# Tuning a minibinder for a bacterial GNAT family acetyltransferase

Target, a bacterial GNAT family acetyltransferase: MIDLHGQISFAFLKKSRFTGSYKGMRYLLQKQEREKEAPKEEPPAGEDPGEKQAPVTKTVLEAVIWPEPFNYEVTKADKKHGKDFPFCEDGLWEAVGWLNREFEAGHF

Starting binder: SKEERLEKRLEKQAEKIKKAKSSKEFIKNIEEYMRILHENKVKKISPVELEMKEYLEKSLKEMEKEPKKYPFEATDAVRNLIRMLKIIEQN

Structure prediction before any mutation:
Amino acid sequence: MIDLHGQISFAFLKKSRFTGSYKGMRYLLQKQEREKEAPKEEPPAGEDPGEKQAPVTKTVLEAVIWPEPFNYEVTKADKKHGKDFPFCEDGLWEAVGWLNREFEAGHF
Amino acid sequence: SKEERLEKRLEKQAEKIKKAKSSKEFIKNIEEYMRILHENKVKKISPVELEMKEYLEKSLKEMEKEPKKYPFEATDAVRNLIRMLKIIEQN
Repeated sequence: MIDLHGQISFAFLKKSRFTGSYKGMRYLLQKQEREKEAPKEEPPAGEDPGEKQAPVTKTVLEAVIWPEPFNYEVTKADKKHGKDFPFCEDGLWEAVGWLNREFEAGHF
Repeated sequence: SKEERLEKRLEKQAEKIKKAKSSKEFIKNIEEYMRILHENKVKKISPVELEMKEYLEKSLKEMEKEPKKYPFEATDAVRNLIRMLKIIEQN
């Protein structure tokens, strides 16, 4: 099984992505910013230049898996699937649990 | 001292990485280097670790030229240790 204790910490993921491979399944863990759905309460709908204002985002931990042999950048999007987790210590270990469940289910 | 013992341990581990005879041994030795850094909460890069970072960067470039020769676990392990050392260097 994939066990990352002693190799990475949540502090590592604040500053860098982590990539790995396990028996034909490749995976990536990274900090990701997601756009929140709700629009700001006050923006007038008619101000189109205001659409360029930075949207409100949330930080998540993204986990992505795909089959070998290519890296994340080269692998086509339809071969990757992922899941978001809370960007915190517990979220990191939830993500590792998910990697192991996806591996055991063959979902790569 | 504690710092001297850590530096000696990291030098020893660096030699194990350089002398590894198989991909499994290489990966294991990379992962142990990361564990030593993590467990000891290393915050500043020493000349020993800087030399190792440079060695790994050169090794990664060569490994990426021959992707069918090296298992992805090995190149991922090298990338991850380089990233950890870069983070430490920036403190």

Every structure and outcome here is a computational prediction, and none has been confirmed by experiment.

## Binder helices 4 and 1

Does F72D reduce binding to the target?

Result: Yes, it is predicted to, so the starting design remains the current lead. F72, in binder helix 4, rests against the target's R26, E68 and P69. With aspartate there, the complex has no reliable placement. A negative charge near the target's E68 may be the problem.

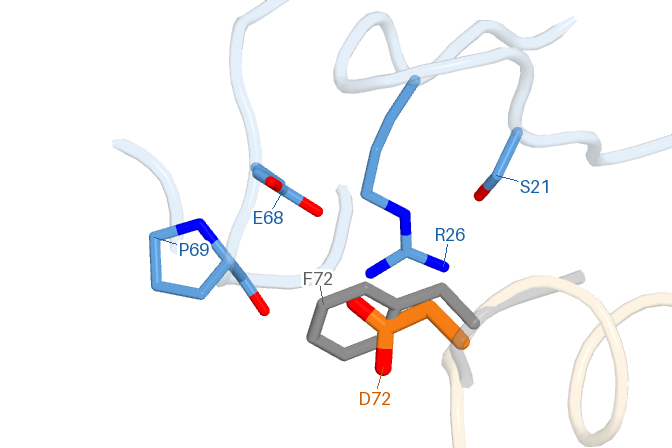
F72D overlaid on the earlier pose near target R26, E68 and P69, with the old side chain gray, the new one orange and target residues blue. Dashes in these pictures mark polar contacts in a single prediction; some don't hold up in repeat predictions, and the text doesn't count them.

Would K2R make the binder better?

Result: Probably, yes, and by a large margin, making this candidate the current lead. Position 2 sits in binder helix 1, where neither lysine nor arginine keeps a steady hold on the target. The contacts at this position do not explain the gain.

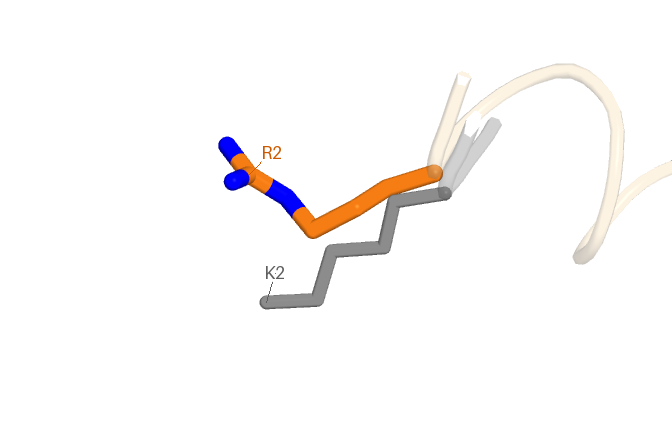
K2R, with no target residue close enough to be drawn.

What happens to binding when the binder carries R83A?

Result: Binding probably deteriorates, and R83 stays. This helix 4 arginine lies against the target's F12 and R17 and hydrogen-bonds to its T19. Alanine keeps only the F12 contact. Arginine's reach and hydrogen bonding seem to outweigh the cost of sitting near the target's positively charged R17.

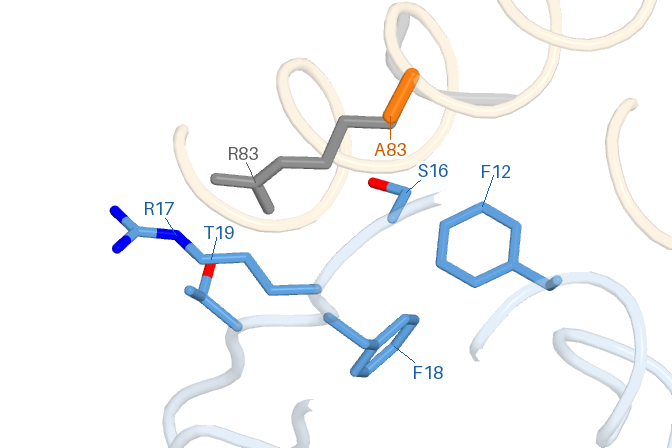
R83A beside target F12, R17 and T19.

## The target's strand from F18 to S21

Does the D76H+N80W candidate bind more tightly than the current lead?

Result: No, predicted binding is far weaker. Binder D76 hydrogen-bonds to the target's T19 and S21, lies against T19 and G20, and forms a salt bridge with R26. One helical turn along, binder N80 touches the target's F18 and hydrogen-bonds to the T19 backbone. With rings replacing both small polar side chains, no dependable complex emerges, and both changes are dropped.

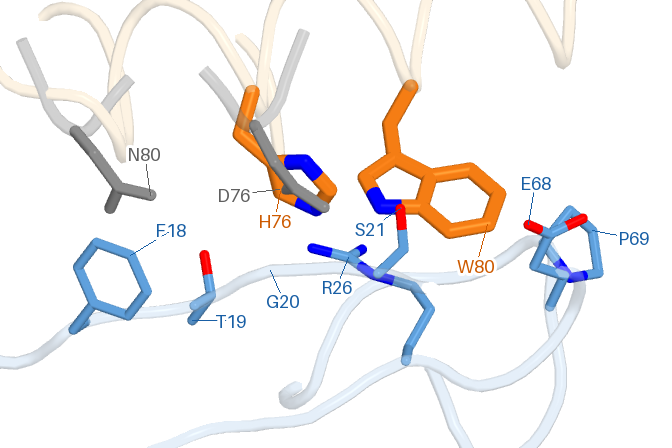
D76H+N80W with target F18, T19, G20, S21 and R26.

Does D76G+N80W reduce binding to the target?

Result: Yes, sharply in the prediction, and the lead stands. The binder again finds no convincing position. Glycine has no side chain to reproduce D76's bonds and tends to loosen a helix, while tryptophan may crowd the target strand. Either change could be responsible.

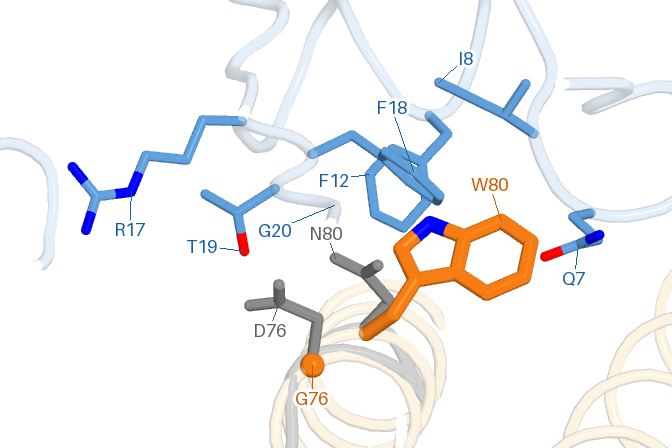
D76G+N80W overlaid on the earlier pose, near target F18, T19 and G20.

Would E73Y+N80M make the binder better?

Result: Probably not; it looks much worse and is set aside. Binder E73, in helix 4, touches the target's S21 and hydrogen-bonds to its K23 backbone, despite lying near the like-charged E68. The candidate's placement is uncertain. Methionine cannot reproduce N80's hydrogen bond to the target backbone, but tyrosine could also be at fault.

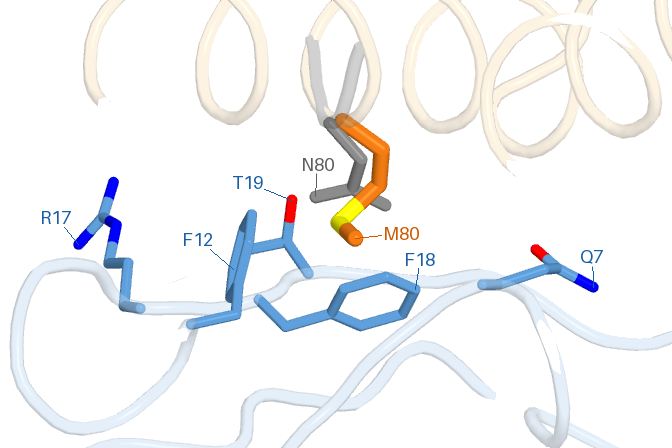
N80M overlaid on the earlier pose, beside target F18 and T19.

What happens to binding when the binder carries D76Y?

Result: Binding probably deteriorates severely, so D76 stays. This change alone leaves the complex without a trustworthy arrangement. Like histidine and glycine, tyrosine lacks the compact carboxylate that reaches the target's T19, S21 and R26 together, which suggests that this site needs aspartate's charge and hydrogen bonding.

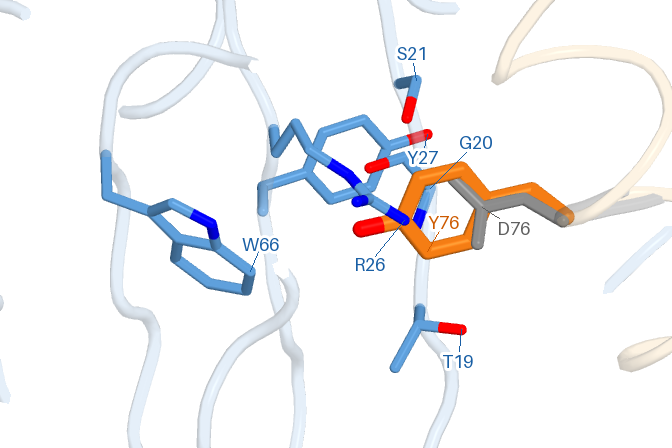
D76Y overlaid on the earlier pose, near target T19, G20, S21 and R26.

Does the E73L candidate bind more tightly than the current lead?

Result: No, binding is expected to be far weaker, and E73 stays. The binder no longer settles reliably on the target. Leucine removes the charge near the target's E68, but its side chain cannot hydrogen-bond to the K23 backbone. Glutamate appears to contribute more than that nearby repulsion costs.

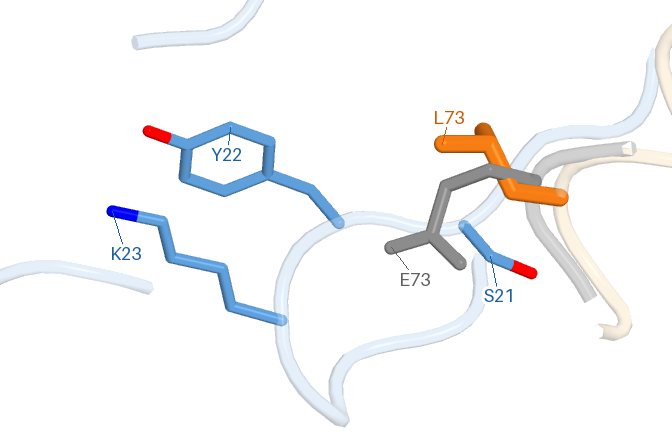
E73L next to target S21, Y22 and K23.

## The target's H5 to I8 loop and the ends of binder helix 4

Does H38N+F72A+I87V reduce binding to the target?

Result: No, predicted binding increases, and this candidate becomes the current lead. In binder helix 2, H38 simply leans on the target's G6, whereas N38 hydrogen-bonds to the backbone of G6 and Q7. Binder R35 also gains a backbone-to-backbone hydrogen bond with G6.

In helix 4, A72 gives up the ring's contacts and only grazes the target's S21 and R26, while V87 keeps the target's F12 and K15 but loses S16. An amide suits exposed loop backbone, so N38 is a plausible contributor, though none of the changes is tested alone. The ring at 72 is evidently dispensable in this combination.

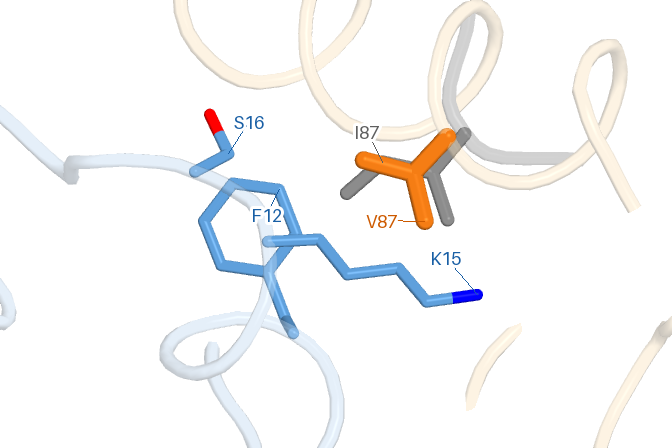
I87V beside target F12, K15 and S16.

Would M34H make the binder better?

Result: Probably not; it looks much worse and is discarded. M34, in binder helix 2, rests against the target's Q7. Histidine instead hydrogen-bonds to the Q7 backbone, and binder E31 gains a backbone hydrogen bond with Q7, but binder R35 loses its bond to G6. Nonpolar contact may serve position 34 better than extra hydrogen bonding.

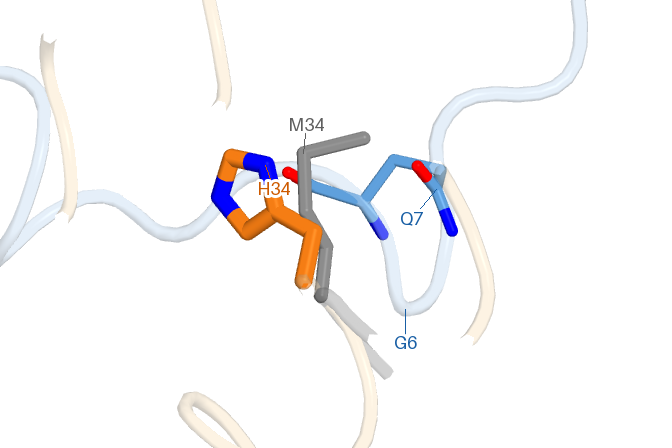
M34H near target G6 and Q7.

What happens to binding when the binder carries E73F+N91R?

Result: Binding probably drops steeply, and neither change is kept. F73 only brushes the target's S21, which E73 touches more fully, and binder D76 loses its hydrogen bond to the S21 backbone. At the binder's tail, N91 hydrogen-bonds to the target's K15, while R91 finds no lasting partner, perhaps because both are positive. Either site could account for the loss.

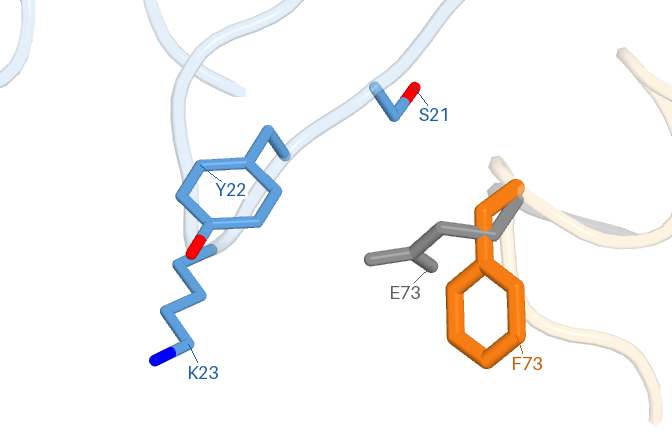
E73F beside target S21, Y22 and K23.

Does the L6V+E31D candidate bind more tightly than the current lead?

Result: No, predicted binding is essentially unchanged, so the lead stays. Neither leucine nor valine at binder position 6, in helix 1, steadily touches the target. In helix 2, D31 keeps E31's contact with the target's Q7 and adds a hydrogen bond to it. Binder R35 trades its G6 bond for one to the H5 backbone, and N38 picks up contact with Q7 and I8. This loop seems to accept several similar arrangements.

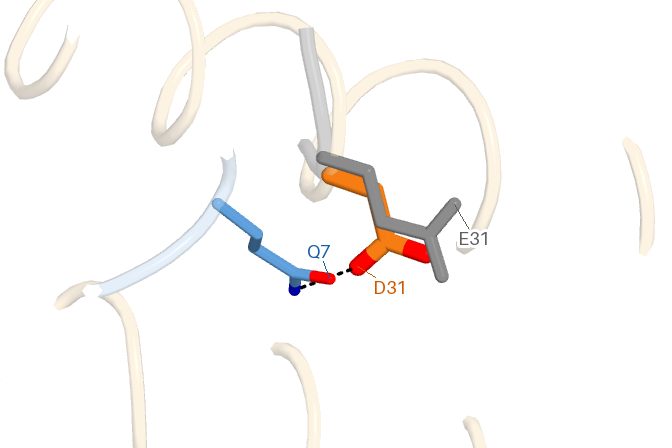
E31D next to target Q7.

Does A72S+E73N+R83Q reduce binding to the target?

Result: Yes, by a lot in the prediction, and the changes are dropped. S72, like alanine, only skims the target, and N73 has little contact with its S21. Q83 keeps the target's F12 and hydrogen-bonds to S16, but gives up R17 and T19. Binder R35 also loses its G6 bond. The losses at 73 and 83 echo earlier candidates, though their shares cannot be separated.

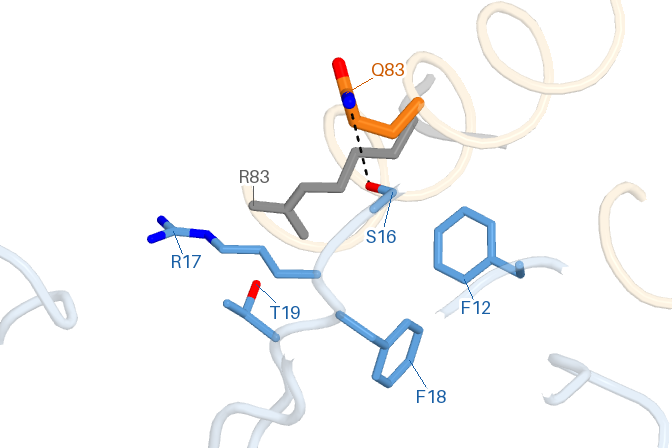
R83Q with target F12, S16, R17 and T19.

## Side chains along binder helices 2 and 4

Would R35S make the binder better?

Result: Probably not; it looks unchanged, and the lead keeps R35. This helix 2 arginine lies against the target's G6 and bonds to it backbone to backbone. Serine only grazes G6 and Q7, but binder N38 gains contact with the target's Q7 and I8 and a hydrogen bond to S9, which may compensate.

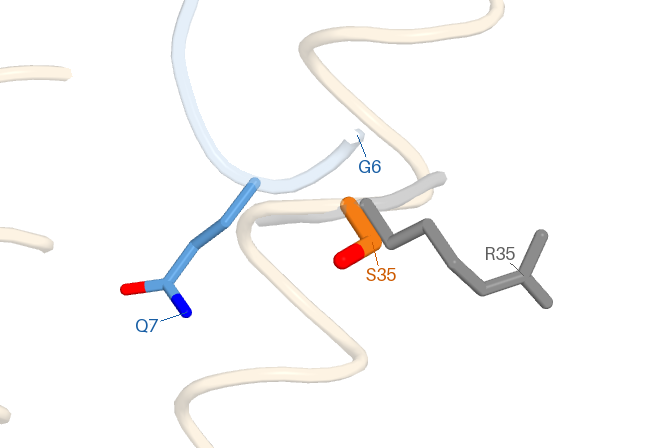
R35S near target G6 and Q7.

What happens to binding when the binder carries E73Q+R79Q+R83Q?

Result: Binding probably deteriorates greatly, and the lead stands. Glutamines at 79 and 83 in helix 4 remove positive charges near the target's R26 and R17. However, Q79 makes no steady contact, Q83 keeps only the target's F12, and Q73 hardly reaches its S21. In helix 2, M34 loses the target's Q7 and R35 its G6 bond, although N38 gains I8. Easing repulsion apparently does not repay the lost contacts.

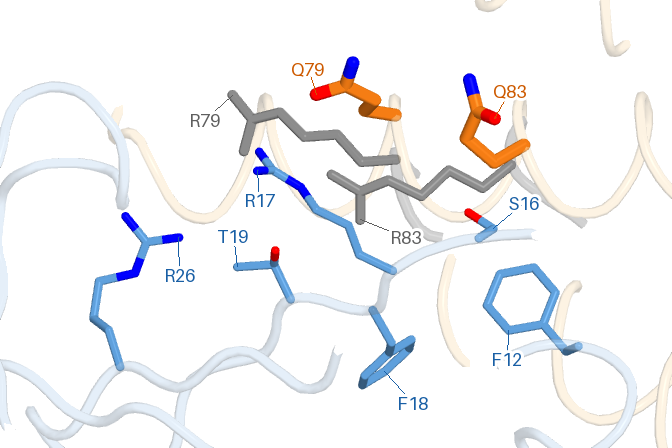
R79Q and R83Q with target F12, R17, T19 and R26.

Does the V87Y candidate bind more tightly than the current lead?

Result: No, modelled binding is far weaker, so V87 stays. Tyrosine touches the same target residues as valine, F12 and K15, but binder N91 loses its hydrogen bond to K15. This end of helix 4 accommodates isoleucine and valine, so the ring may simply be too bulky.

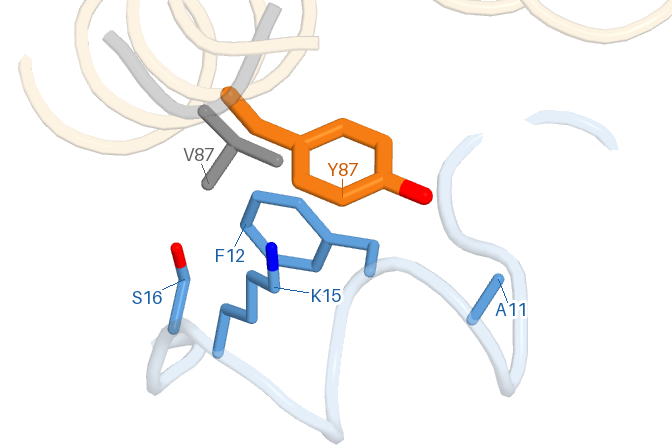
V87Y beside target F12 and K15.

Does M34V+A77K reduce binding to the target?

Result: No, it is predicted to increase it, and this candidate becomes the current lead. V34 preserves the nonpolar contact with the target's Q7, and K77, in helix 4, just reaches Q7 where alanine had no steady contact. Binder E31 gains a backbone hydrogen bond with Q7, while R35 loses its G6 bond and E73 loosens from the target's S21.

The same E31 and R35 shifts accompany M34H, so they alone cannot explain the gain. Neither change can be credited individually.

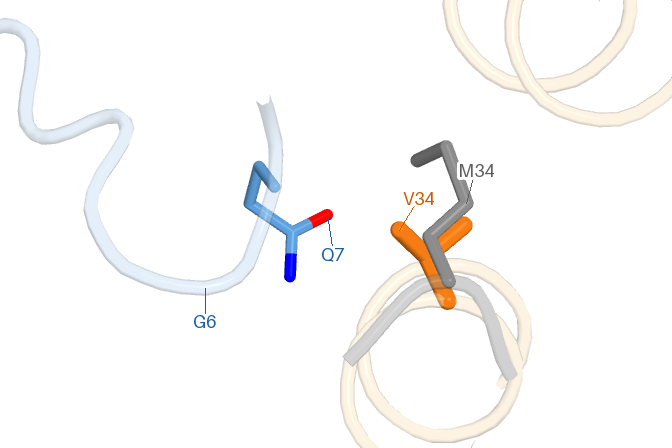
M34V near target G6 and Q7.

Would E73H+R83Q make the binder better?

Result: Probably not; it looks worse, and neither change is kept. H73 hydrogen-bonds to the backbone of the target's S21, which E73 now only skims. Q83 retains the target's F12 but loses R17 and the T19 hydrogen bond. That resembles R83A, although histidine may also play a part.

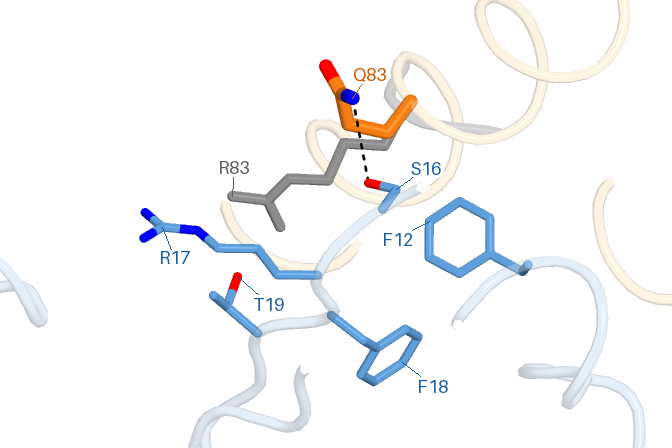
R83Q beside target F12, R17 and T19.

## What this target wants from a binder

The best design overall carries K2R+M34V+H38N+F72A+A77K+I87V. It has a confidently modelled interface and is predicted to bind far better than the starting binder.

Final binder: SREERLEKRLEKQAEKIKKAKSSKEFIKNIEEYVRILNENKVKKISPVELEMKEYLEKSLKEMEKEPKKYPAEATDKVRNLIRMLKVIEQN

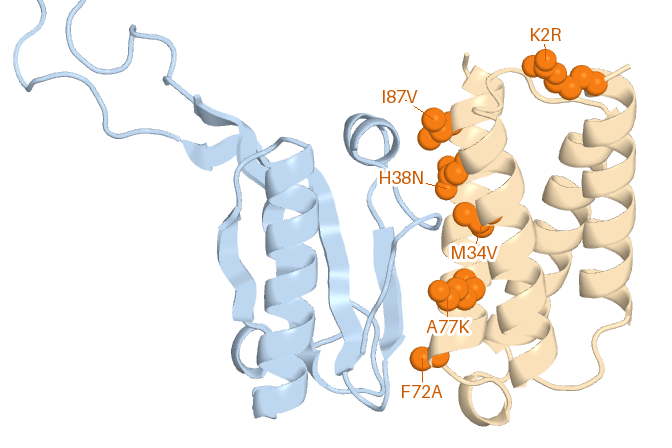
The final complex, with the target pale blue, the binder pale orange and side chains that differ from the start shown as orange spheres.

The predictions favor a polar core on binder helix 4. D76 supplies a compact negative group for the target's T19, S21 and R26, and R83 reaches across its F12, R17 and T19. A small amide at 80 suits the T19 backbone, though N80 is never changed alone. Glutamate is preferred at 73: every candidate replacing it fares worse, which its slight final contact does not explain.

Around the target's F12, the favored binder side chains are nonpolar, with M84 and a compact V87. Against the target's G6 and Q7, the best design uses nonpolar V34 and the hydrogen-bonding amide of N38, while binder positions 31 and 35 look more forgiving. R2 is favored for reasons the contacts do not reveal.

The predictions argue against aspartate at binder position 72, histidine at 34, bulky rings at 76 or 87, and giving up R83 merely to avoid a nearby like charge.